# Reading a minibinder interface on a Gins51 C-terminal domain-containing protein

Target, a Gins51 C-terminal domain-containing protein from a Candidatus Verstraetearchaeota archaeon (possibly one domain of it): MTLLNELLNALKAEISSKELQKLPDSLVERIKKTVEELLNTSREAKGLSSELTKAEVERIRTLARELFNVRRDKILRHVAEGIVLDKSLLTEFEAKFYDSLLKIDEERLNDLNALLLVEKVIEDQKRILVRFLKDIPSFVGIDLRTYGPFRAEDVALIPAPNAEALIKHGVAVELKR

Starting binder, 70 residues: SIRERRVRRRRRQGAKDRAQASNFYPEVLARLANSSDGAERAELQDSKGRVLQMKAQDAIMQEIIDIEAQ

Backbone model:
Amino acid sequence: MTLLNELLNALKAEISSKELQKLPDSLVERIKKTVEELLNTSREAKGLSSELTKAEVERIRTLARELFNVRRDKILRHVAEGIVLDKSLLTEFEAKFYDSLLKIDEERLNDLNALLLVEKVIEDQKRILVRFLKDIPSFVGIDLRTYGPFRAEDVALIPAPNAEALIKHGVAVELKR
Amino acid sequence: SIRERRVRRRRRQGAKDRAQASNFYPEVLARLANSSDGAERAELQDSKGRVLQMKAQDAIMQEIIDIEAQ
């Protein structure tokens, strides 16, 4: 199967689903290697063969951009909505991008909390290690971060006011560290 | 909308690619018709195959654009 055909198939799958799709193994490495080889061939070739090689390179570049842009939109949606993203579906550069987005959004939230005079309270909050006794849907903690969802027997480090409420209602128990 | 802009951009790119392939094919055929050198003809036959593959790939891209536009 040619690289272009793999890219077409991957793009079709990505457009046809709202979920991030699994890519062929080593796709980014194979794109880089193929483009490099074709560019070398194009410099040494002349006439029609050189023009065709350049056209093939541009088609690879266009398809790769389209594919990764559709995937980028999905990654952005996961960050914005707070939905857990399966990192095993990401290429290395996409995983780096995703991690950077999470860090930038955390900094944005910290800046917003500082503006709202909440930063001192949030930064001073103690965290309590708890074990959940019941399944709990996602919730927003006093630090404005999303926690969960949790299953029974999950262990998490929760801001003290939130943990105390969970313990009071019999949903979790404190674990000594 | 963002979806409509994306589809329009893909359609413009697809049209450019199809036009490019449509320019390559007659050139290959014309050069084959005027060539008597065996090595040159072999290279032109390879080029013809590459252009035909390119046209097939461009048609698949059009199918993908049509799916997204639905």

The site was a helical surface of the target. One stretch offered Leu4, Leu8, Leu11, Lys12 and Ile15, and another ran from Leu48 and Leu52 past Arg59 and Glu66 to Asp73. Binder helix 1 followed the latter stretch, while helix 2 reached both.

Nothing here was measured: all structures and binding effects were computational predictions. Each mutant was built on, and compared with, the best design so far, which I call the reference.

## p.Gln53Met

The p.Gln53Met mutant was assessed first, and its predicted binding was on par with that of the starting design. Binder Gln53, on helix 2, only grazed target Thr2, and methionine made no lasting contact. With little apparently at stake here, the starting design remained the reference.

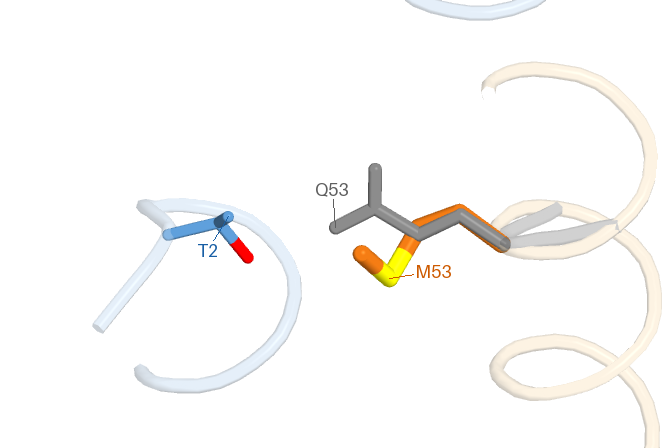
Binder p.Gln53Met near target Thr2, with the old side chain gray, the new one orange and target residues blue. The close-ups each come from a single predicted structure, whose polar contacts are dashed; the text goes by what most predictions agree on, which may be fewer bonds.

## p.Arg10Lys, p.Asp17Asn and p.Lys55Met

Carrying p.Arg10Lys, p.Asp17Asn and p.Lys55Met, the binder was predicted to bind more strongly, and it became the reference. On helix 1, Lys10 still lay against target Glu66 but lacked arginine's salt bridge. Asn17 kept aspartate's contact and backbone hydrogen bond with target Arg59, and position 55 stayed off the interface. Binder Met61 and Ile64 picked up target Leu63 and Ile15, respectively, while other contacts lapsed. These shifts did not clearly explain the gain or single out one replacement.

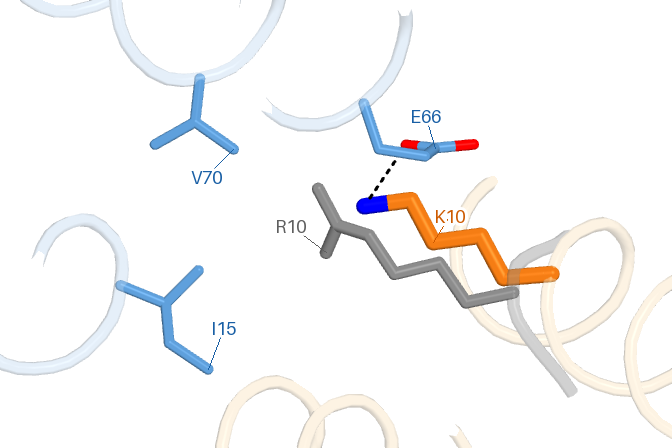
Binder p.Arg10Lys with target Ile15, Glu66 and Val70.

## p.Arg6Lys, p.Arg18Asp and p.Ile64Tyr

For p.Arg6Lys, p.Arg18Asp and p.Ile64Tyr, the predicted effect on binding was strongly unfavorable. Lys6 preserved the salt bridge to target Asp73, and Asp18 gave up only a glancing touch on target Arg59. Tyr64, on helix 2, met target Leu8, Leu11, Lys12 and Ile15 as isoleucine had, but binder Met61 lost both of those leucines. The bulky ring may have crowded its neighbor off this hydrophobic patch.

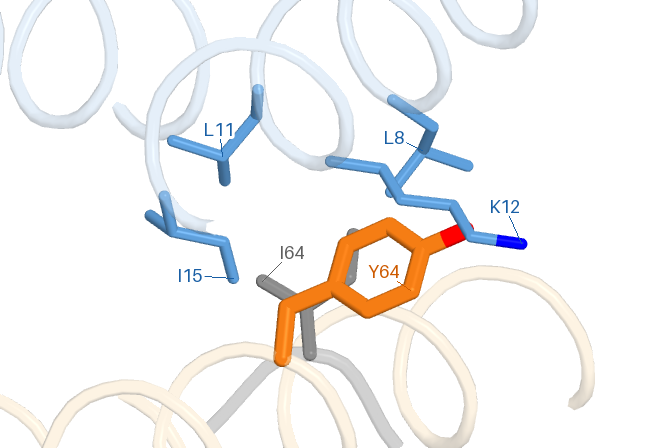
Binder p.Ile64Tyr with target Leu8, Leu11, Lys12 and Ile15.

## p.Leu44Val, p.Gln57Asp and p.Glu68Asp

Next came p.Leu44Val, p.Gln57Asp and p.Glu68Asp, whose modelled binding was far weaker than the reference's. The complex could not be placed reliably, so only the old contacts offered clues. Binder Leu44 and Glu68 had been marginal, whereas Gln57 had rested against target Leu4 and Leu8 and hydrogen-bonded to Asn5. A shorter, charged aspartate beside those leucines was my main suspect, though it was not tested alone.

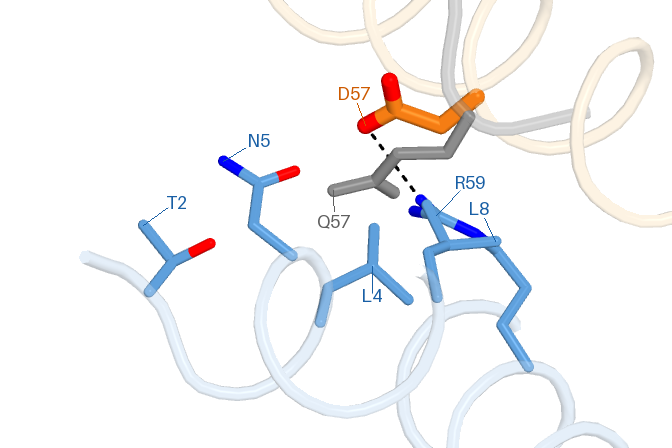
Binder p.Gln57Asp with target Thr2, Leu4, Asn5, Leu8 and Arg59.

## p.Lys10Asn, p.Met54Gln and p.Gln57Val

With p.Lys10Asn, p.Met54Gln and p.Gln57Val, the binder was expected to be much weaker. Asn10 traded packing against target Glu66 for a hydrogen bond. Gln54 kept target Arg59 and bonded to the Leu52 backbone, but lost methionine's contact with Ala55. Val57 retained only target Leu8, which binder Met61 and Ile64 both left. The new polar bonds apparently did not make up for the lost nonpolar contact and the missing bond to target Asn5.

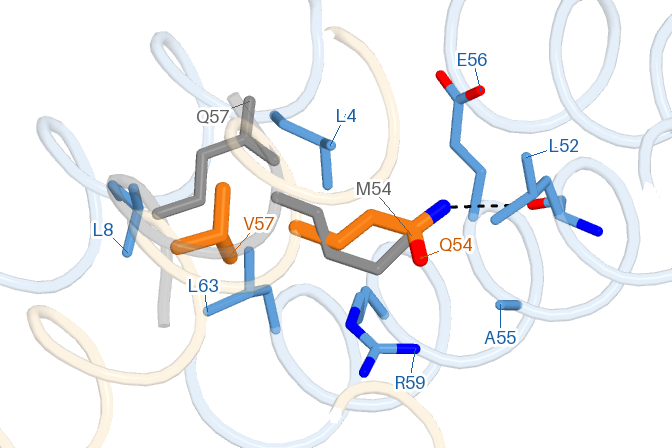
Binder p.Met54Gln and p.Gln57Val with target Leu4, Leu8, Leu52, Ala55, Glu56, Arg59 and Leu63.

## p.Glu27Ile, p.Ile60Val and p.Ile64Val

The combination of p.Glu27Ile, p.Ile60Val and p.Ile64Val was computed to be unfavorable for binding. Binder Glu27 had only brushed target Leu48, and isoleucine made no stable contact. Val60 still reached target Leu8, but Val64 held just Leu11 and Lys12, losing Leu8 and Ile15. Valine is one carbon smaller than isoleucine, so the likely problem was reach, which a new salt bridge from binder Arg9 to target Glu66 did not offset.

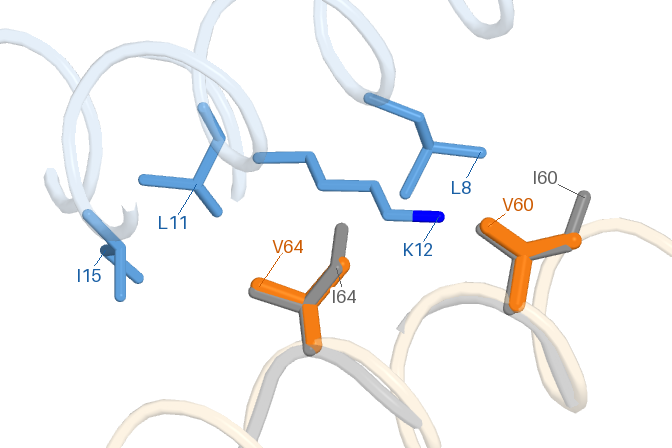
Binder p.Ile64Val and p.Ile60Val with target Leu8, Leu11, Lys12 and Ile15.

## p.Val51Ile, p.Met54Ile and p.Ile64Thr

For the mutant with p.Val51Ile, p.Met54Ile and p.Ile64Thr, predicted binding fell far below that of the reference. Ile51 stayed on target Leu52, and Ile54 kept target Arg59 while exchanging Ala55 for Glu56. Thr64 lost target Leu8 and Ile15, as valine had, and brought a hydroxyl to a largely oily surface. Either that or the β-branched side chain at 54 could have been costly.

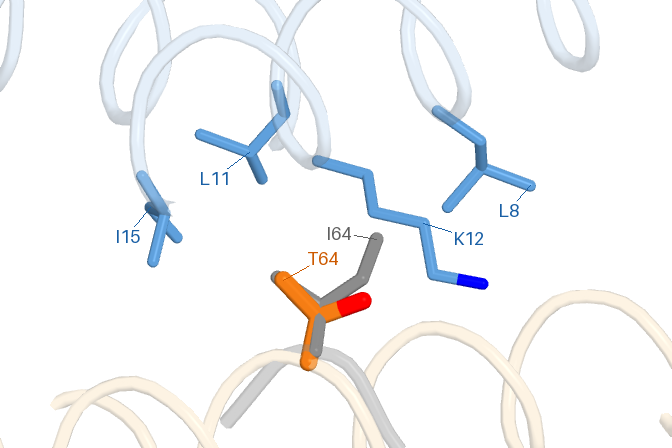
Binder p.Ile64Thr with target Leu8, Leu11, Lys12 and Ile15.

## p.Gln53Met on the updated reference

Carrying p.Gln53Met in this background, the binder was predicted to be no different from the reference, which was kept. Glutamine skimmed target Thr2 and Asn5, and methionine skimmed only Asn5. The position again looked too peripheral for extra hydrophobicity to matter.

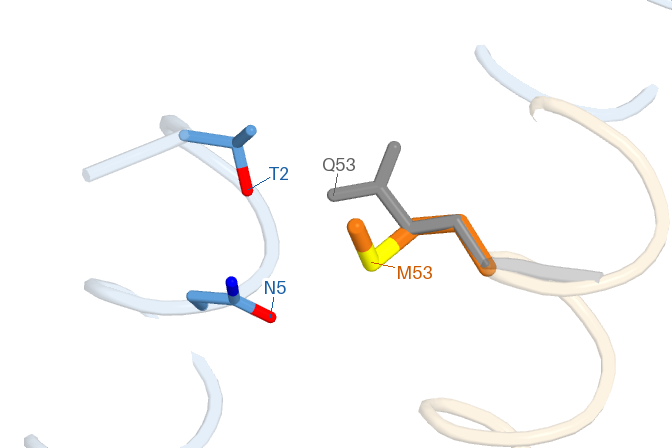
Binder p.Gln53Met with target Thr2 and Asn5.

## p.Ile60Met, p.Glu63Ile and p.Ile67Met

Together, p.Ile60Met, p.Glu63Ile and p.Ile67Met had an unfavorable predicted effect on binding. Met60 kept target Leu8, and position 63 engaged the target with neither side chain. Near the end of helix 2, Ile67 had sat against target Ile15, whereas Met67 lay against Lys12. Flexible methionines may have fitted this patch less snugly, although the contacts gave only a partial explanation.

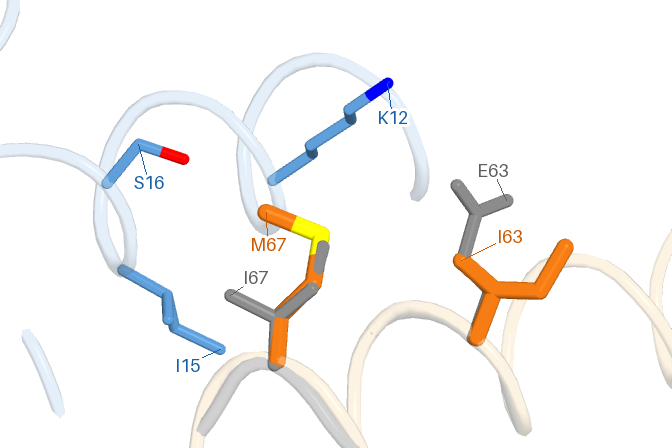
Binder p.Ile67Met and p.Glu63Ile with target Lys12, Ile15 and Ser16.

## p.Arg18Phe, p.Phe24Tyr and p.Ile64Ser

When p.Arg18Phe, p.Phe24Tyr and p.Ile64Ser were assessed, modelled binding was far weaker than the reference's. No trustworthy arrangement of the complex emerged. Binder Arg18 had been peripheral, but Phe24 on helix 1 had covered target Leu48, Glu51, Leu52 and Ala55, and Ile64 had covered the patch around target Leu11. Adding a hydroxyl at one hydrophobic contact while shrinking the other to serine plausibly undermined both.

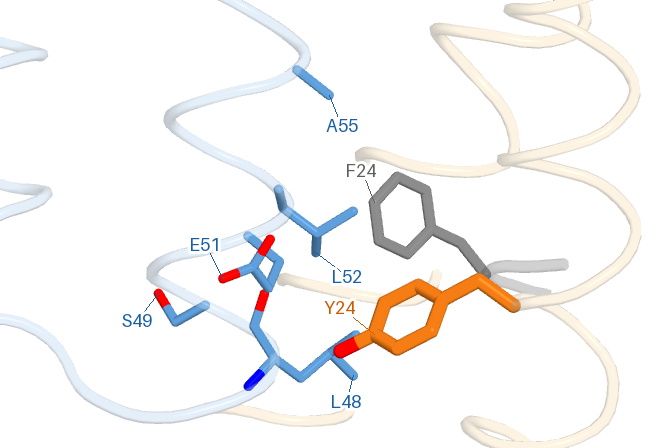
Binder p.Phe24Tyr, overlaid on the earlier design's pose, with target Leu48, Ser49, Glu51, Leu52 and Ala55.

## p.Phe24Met, p.Glu27Asp and p.Val51Met

Bearing p.Phe24Met, p.Glu27Asp and p.Val51Met, the design was expected to bind much more weakly. Met24 kept target Glu51 and Leu52 but lost Leu48 and Ala55. Asp27 dropped a faint contact with target Leu48, and Met51 stayed on target Leu52. The clearest change was at 24, suggesting that a narrow chain could not cover what the broad phenyl ring had.

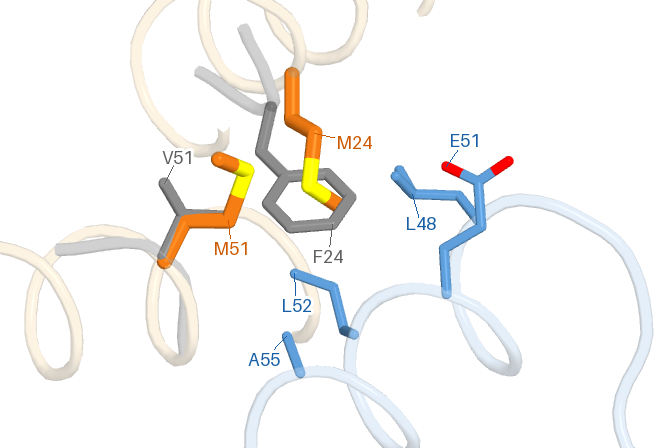
Binder p.Phe24Met and p.Val51Met with target Leu48, Glu51, Leu52 and Ala55.

## p.Arg50Tyr

On its own, p.Arg50Tyr was strongly unfavorable for predicted binding. Arg50, on helix 2, had hydrogen-bonded to target Ser49 and Thr53, leaned on Leu52 and formed a salt bridge with Glu56. Tyrosine touched target Met1, Leu52 and Glu56 and hydrogen-bonded to Glu56, while binder Gln53 and Gln57 also reached Met1. Those additions apparently could not replace the guanidinium group, which supplies positive charge and donates hydrogen bonds in several directions.

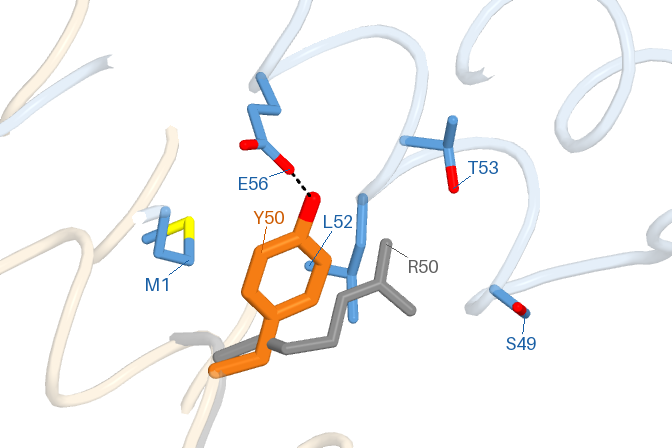
Binder p.Arg50Tyr with target Met1, Ser49, Leu52, Thr53 and Glu56.

## p.Lys10Trp

The p.Lys10Trp mutant was predicted to bind more strongly than the reference, and took its place. Lysine had lain against only target Glu66. Tryptophan kept that contact, added a hydrogen bond to it, and extended to target Leu11, Ile15 and Val70. The indole probably suited this spot because it offers both a broad nonpolar face and an NH donor. Nearby, binder Arg6 reached target Val70 and Arg9 paired with target Glu66.

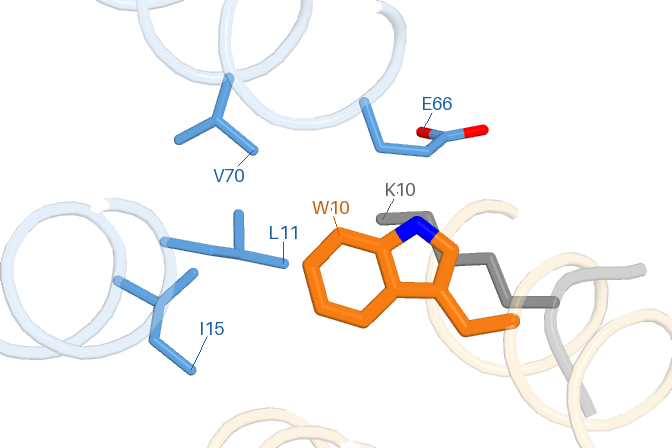
Binder p.Lys10Trp with target Leu11, Ile15, Glu66 and Val70.

## p.Met54Ile, p.Glu63Asp and p.Glu68Ile

Carrying p.Met54Ile, p.Glu63Asp and p.Glu68Ile, the binder was computed to be far weaker than the new reference. Ile54 kept target Arg59 and added Glu56, Asp63 lost a slight touch on target Lys12, and Ile68 met target Ile15 as glutamate had. Elsewhere, binder Ile64 lost target Leu11 and Ile67 lost target Ile15. Helix 2 may have seated less well, since isoleucine is bulkier near the backbone than methionine and aspartate favors helices less than glutamate.

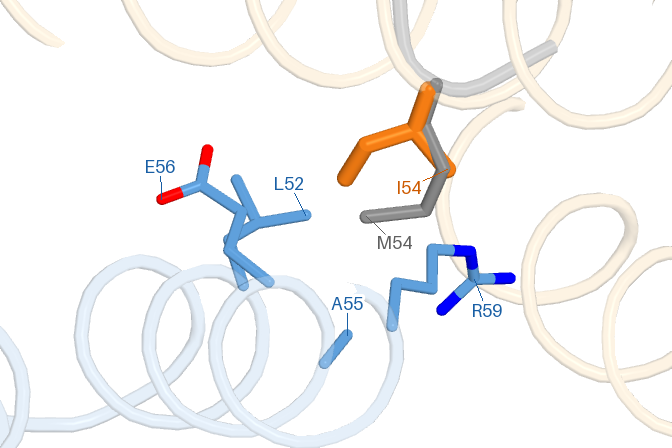
Binder p.Met54Ile with target Leu52, Ala55, Glu56 and Arg59.

## p.Ile2Tyr

For p.Ile2Tyr, the predicted effect on binding was neutral, and the reference stood. At the start of helix 1, isoleucine had just grazed target Asp73, and tyrosine found no lasting partner. An aromatic ring seemed to offer little without a surface to cover.

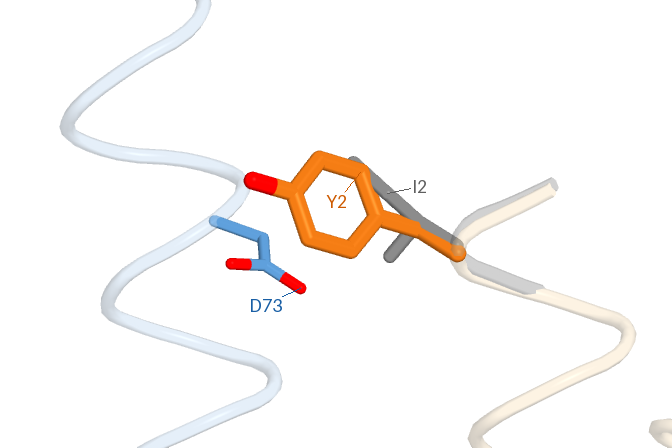
Binder p.Ile2Tyr near target Asp73.

## p.Asn17Asp

The reversion p.Asn17Asp gave modelled binding on par with the reference, so Asn17 stayed. Both side chains lay against target Arg59, and both residues made a backbone hydrogen bond with it. Restoring the negative charge added no salt bridge, which may explain the indifference.

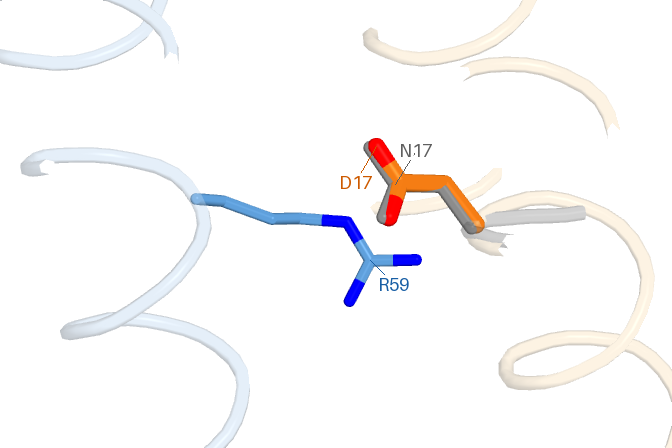
Binder p.Asn17Asp with target Arg59.

## p.Trp10Arg, p.Val51Ile and p.Gln53Met

With p.Trp10Arg, p.Val51Ile and p.Gln53Met, the binder was predicted to be weaker. Arg10 formed a salt bridge with target Glu66 but gave up Leu11, Ile15 and Val70, and binder Ile64 and Ile67 also lost target Ile15. Ile51 stayed on target Leu52, and Met53 only brushed target Asn5. Losing the indole was the likeliest cause, consistent with its earlier gain as a single replacement.

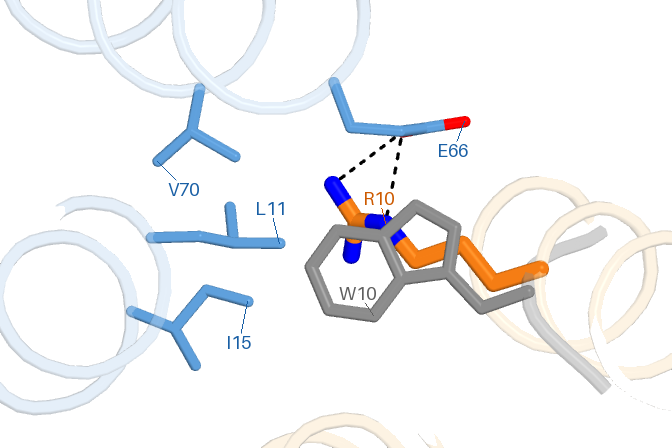
Binder p.Trp10Arg with target Leu11, Ile15, Glu66 and Val70.

## p.Leu44Met

The p.Leu44Met replacement was neutral for predicted binding and was not carried forward. On helix 2, methionine settled against target Leu48, which leucine had scarcely reached. Binder Phe24 and Val28 already contacted that residue, perhaps leaving little to gain.

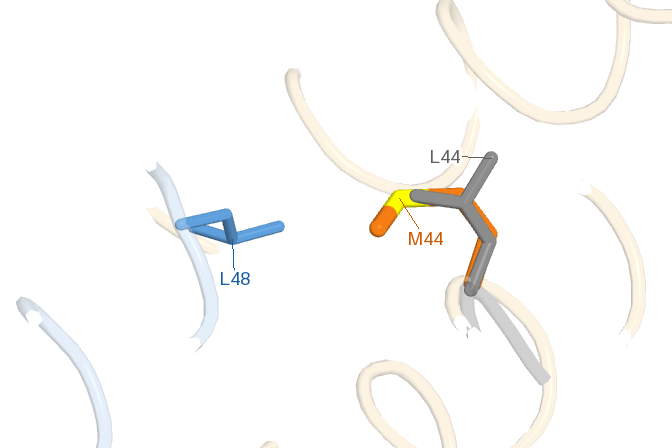
Binder p.Leu44Met with target Leu48.

## The resulting design and the target's preferences

The best design overall was the p.Lys10Trp mutant: SIRERRVRRWRRQGAKNRAQASNFYPEVLARLANSSDGAERAELQDSKGRVLQMMAQDAIMQEIIDIEAQ

Relative to the start, it carried p.Arg10Trp, p.Asp17Asn and p.Lys55Met. Its predicted binding was far better, and its interface was modelled with confidence.

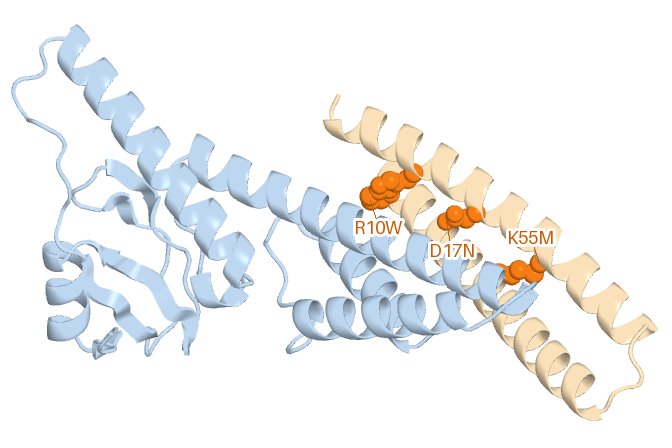
The final complex, with the target pale blue, the binder pale orange and side chains that differ from the start as orange spheres.

The predictions favored two binder residues on the evidence of single replacements: Trp10, joining target Leu11, Ile15 and Val70 with Glu66, and Arg50, serving target Ser49, Thr53 and Glu56.

Less directly, from combined replacements, they favored a phenyl ring at binder position 24 over target Leu48 and Leu52, unbranched methionine at 54, and glutamine at 57 for both nonpolar contact and a hydrogen bond to target Asn5. The target patch of Leu8, Leu11 and Ile15 appeared to suit binder Ile60, Met61, Ile64 and Ile67. Binder Gln20 and Asp58 supplied polar partners for target Arg59, but were never varied.

Binder positions 2, 17, 44 and 53 tolerated the replacements tried without gain. The predictions argued against smaller, polar or much bulkier side chains at 64, against shortening 57 or replacing the phenyl ring at 24, and against trading the charged network of Arg50 for an aromatic contact.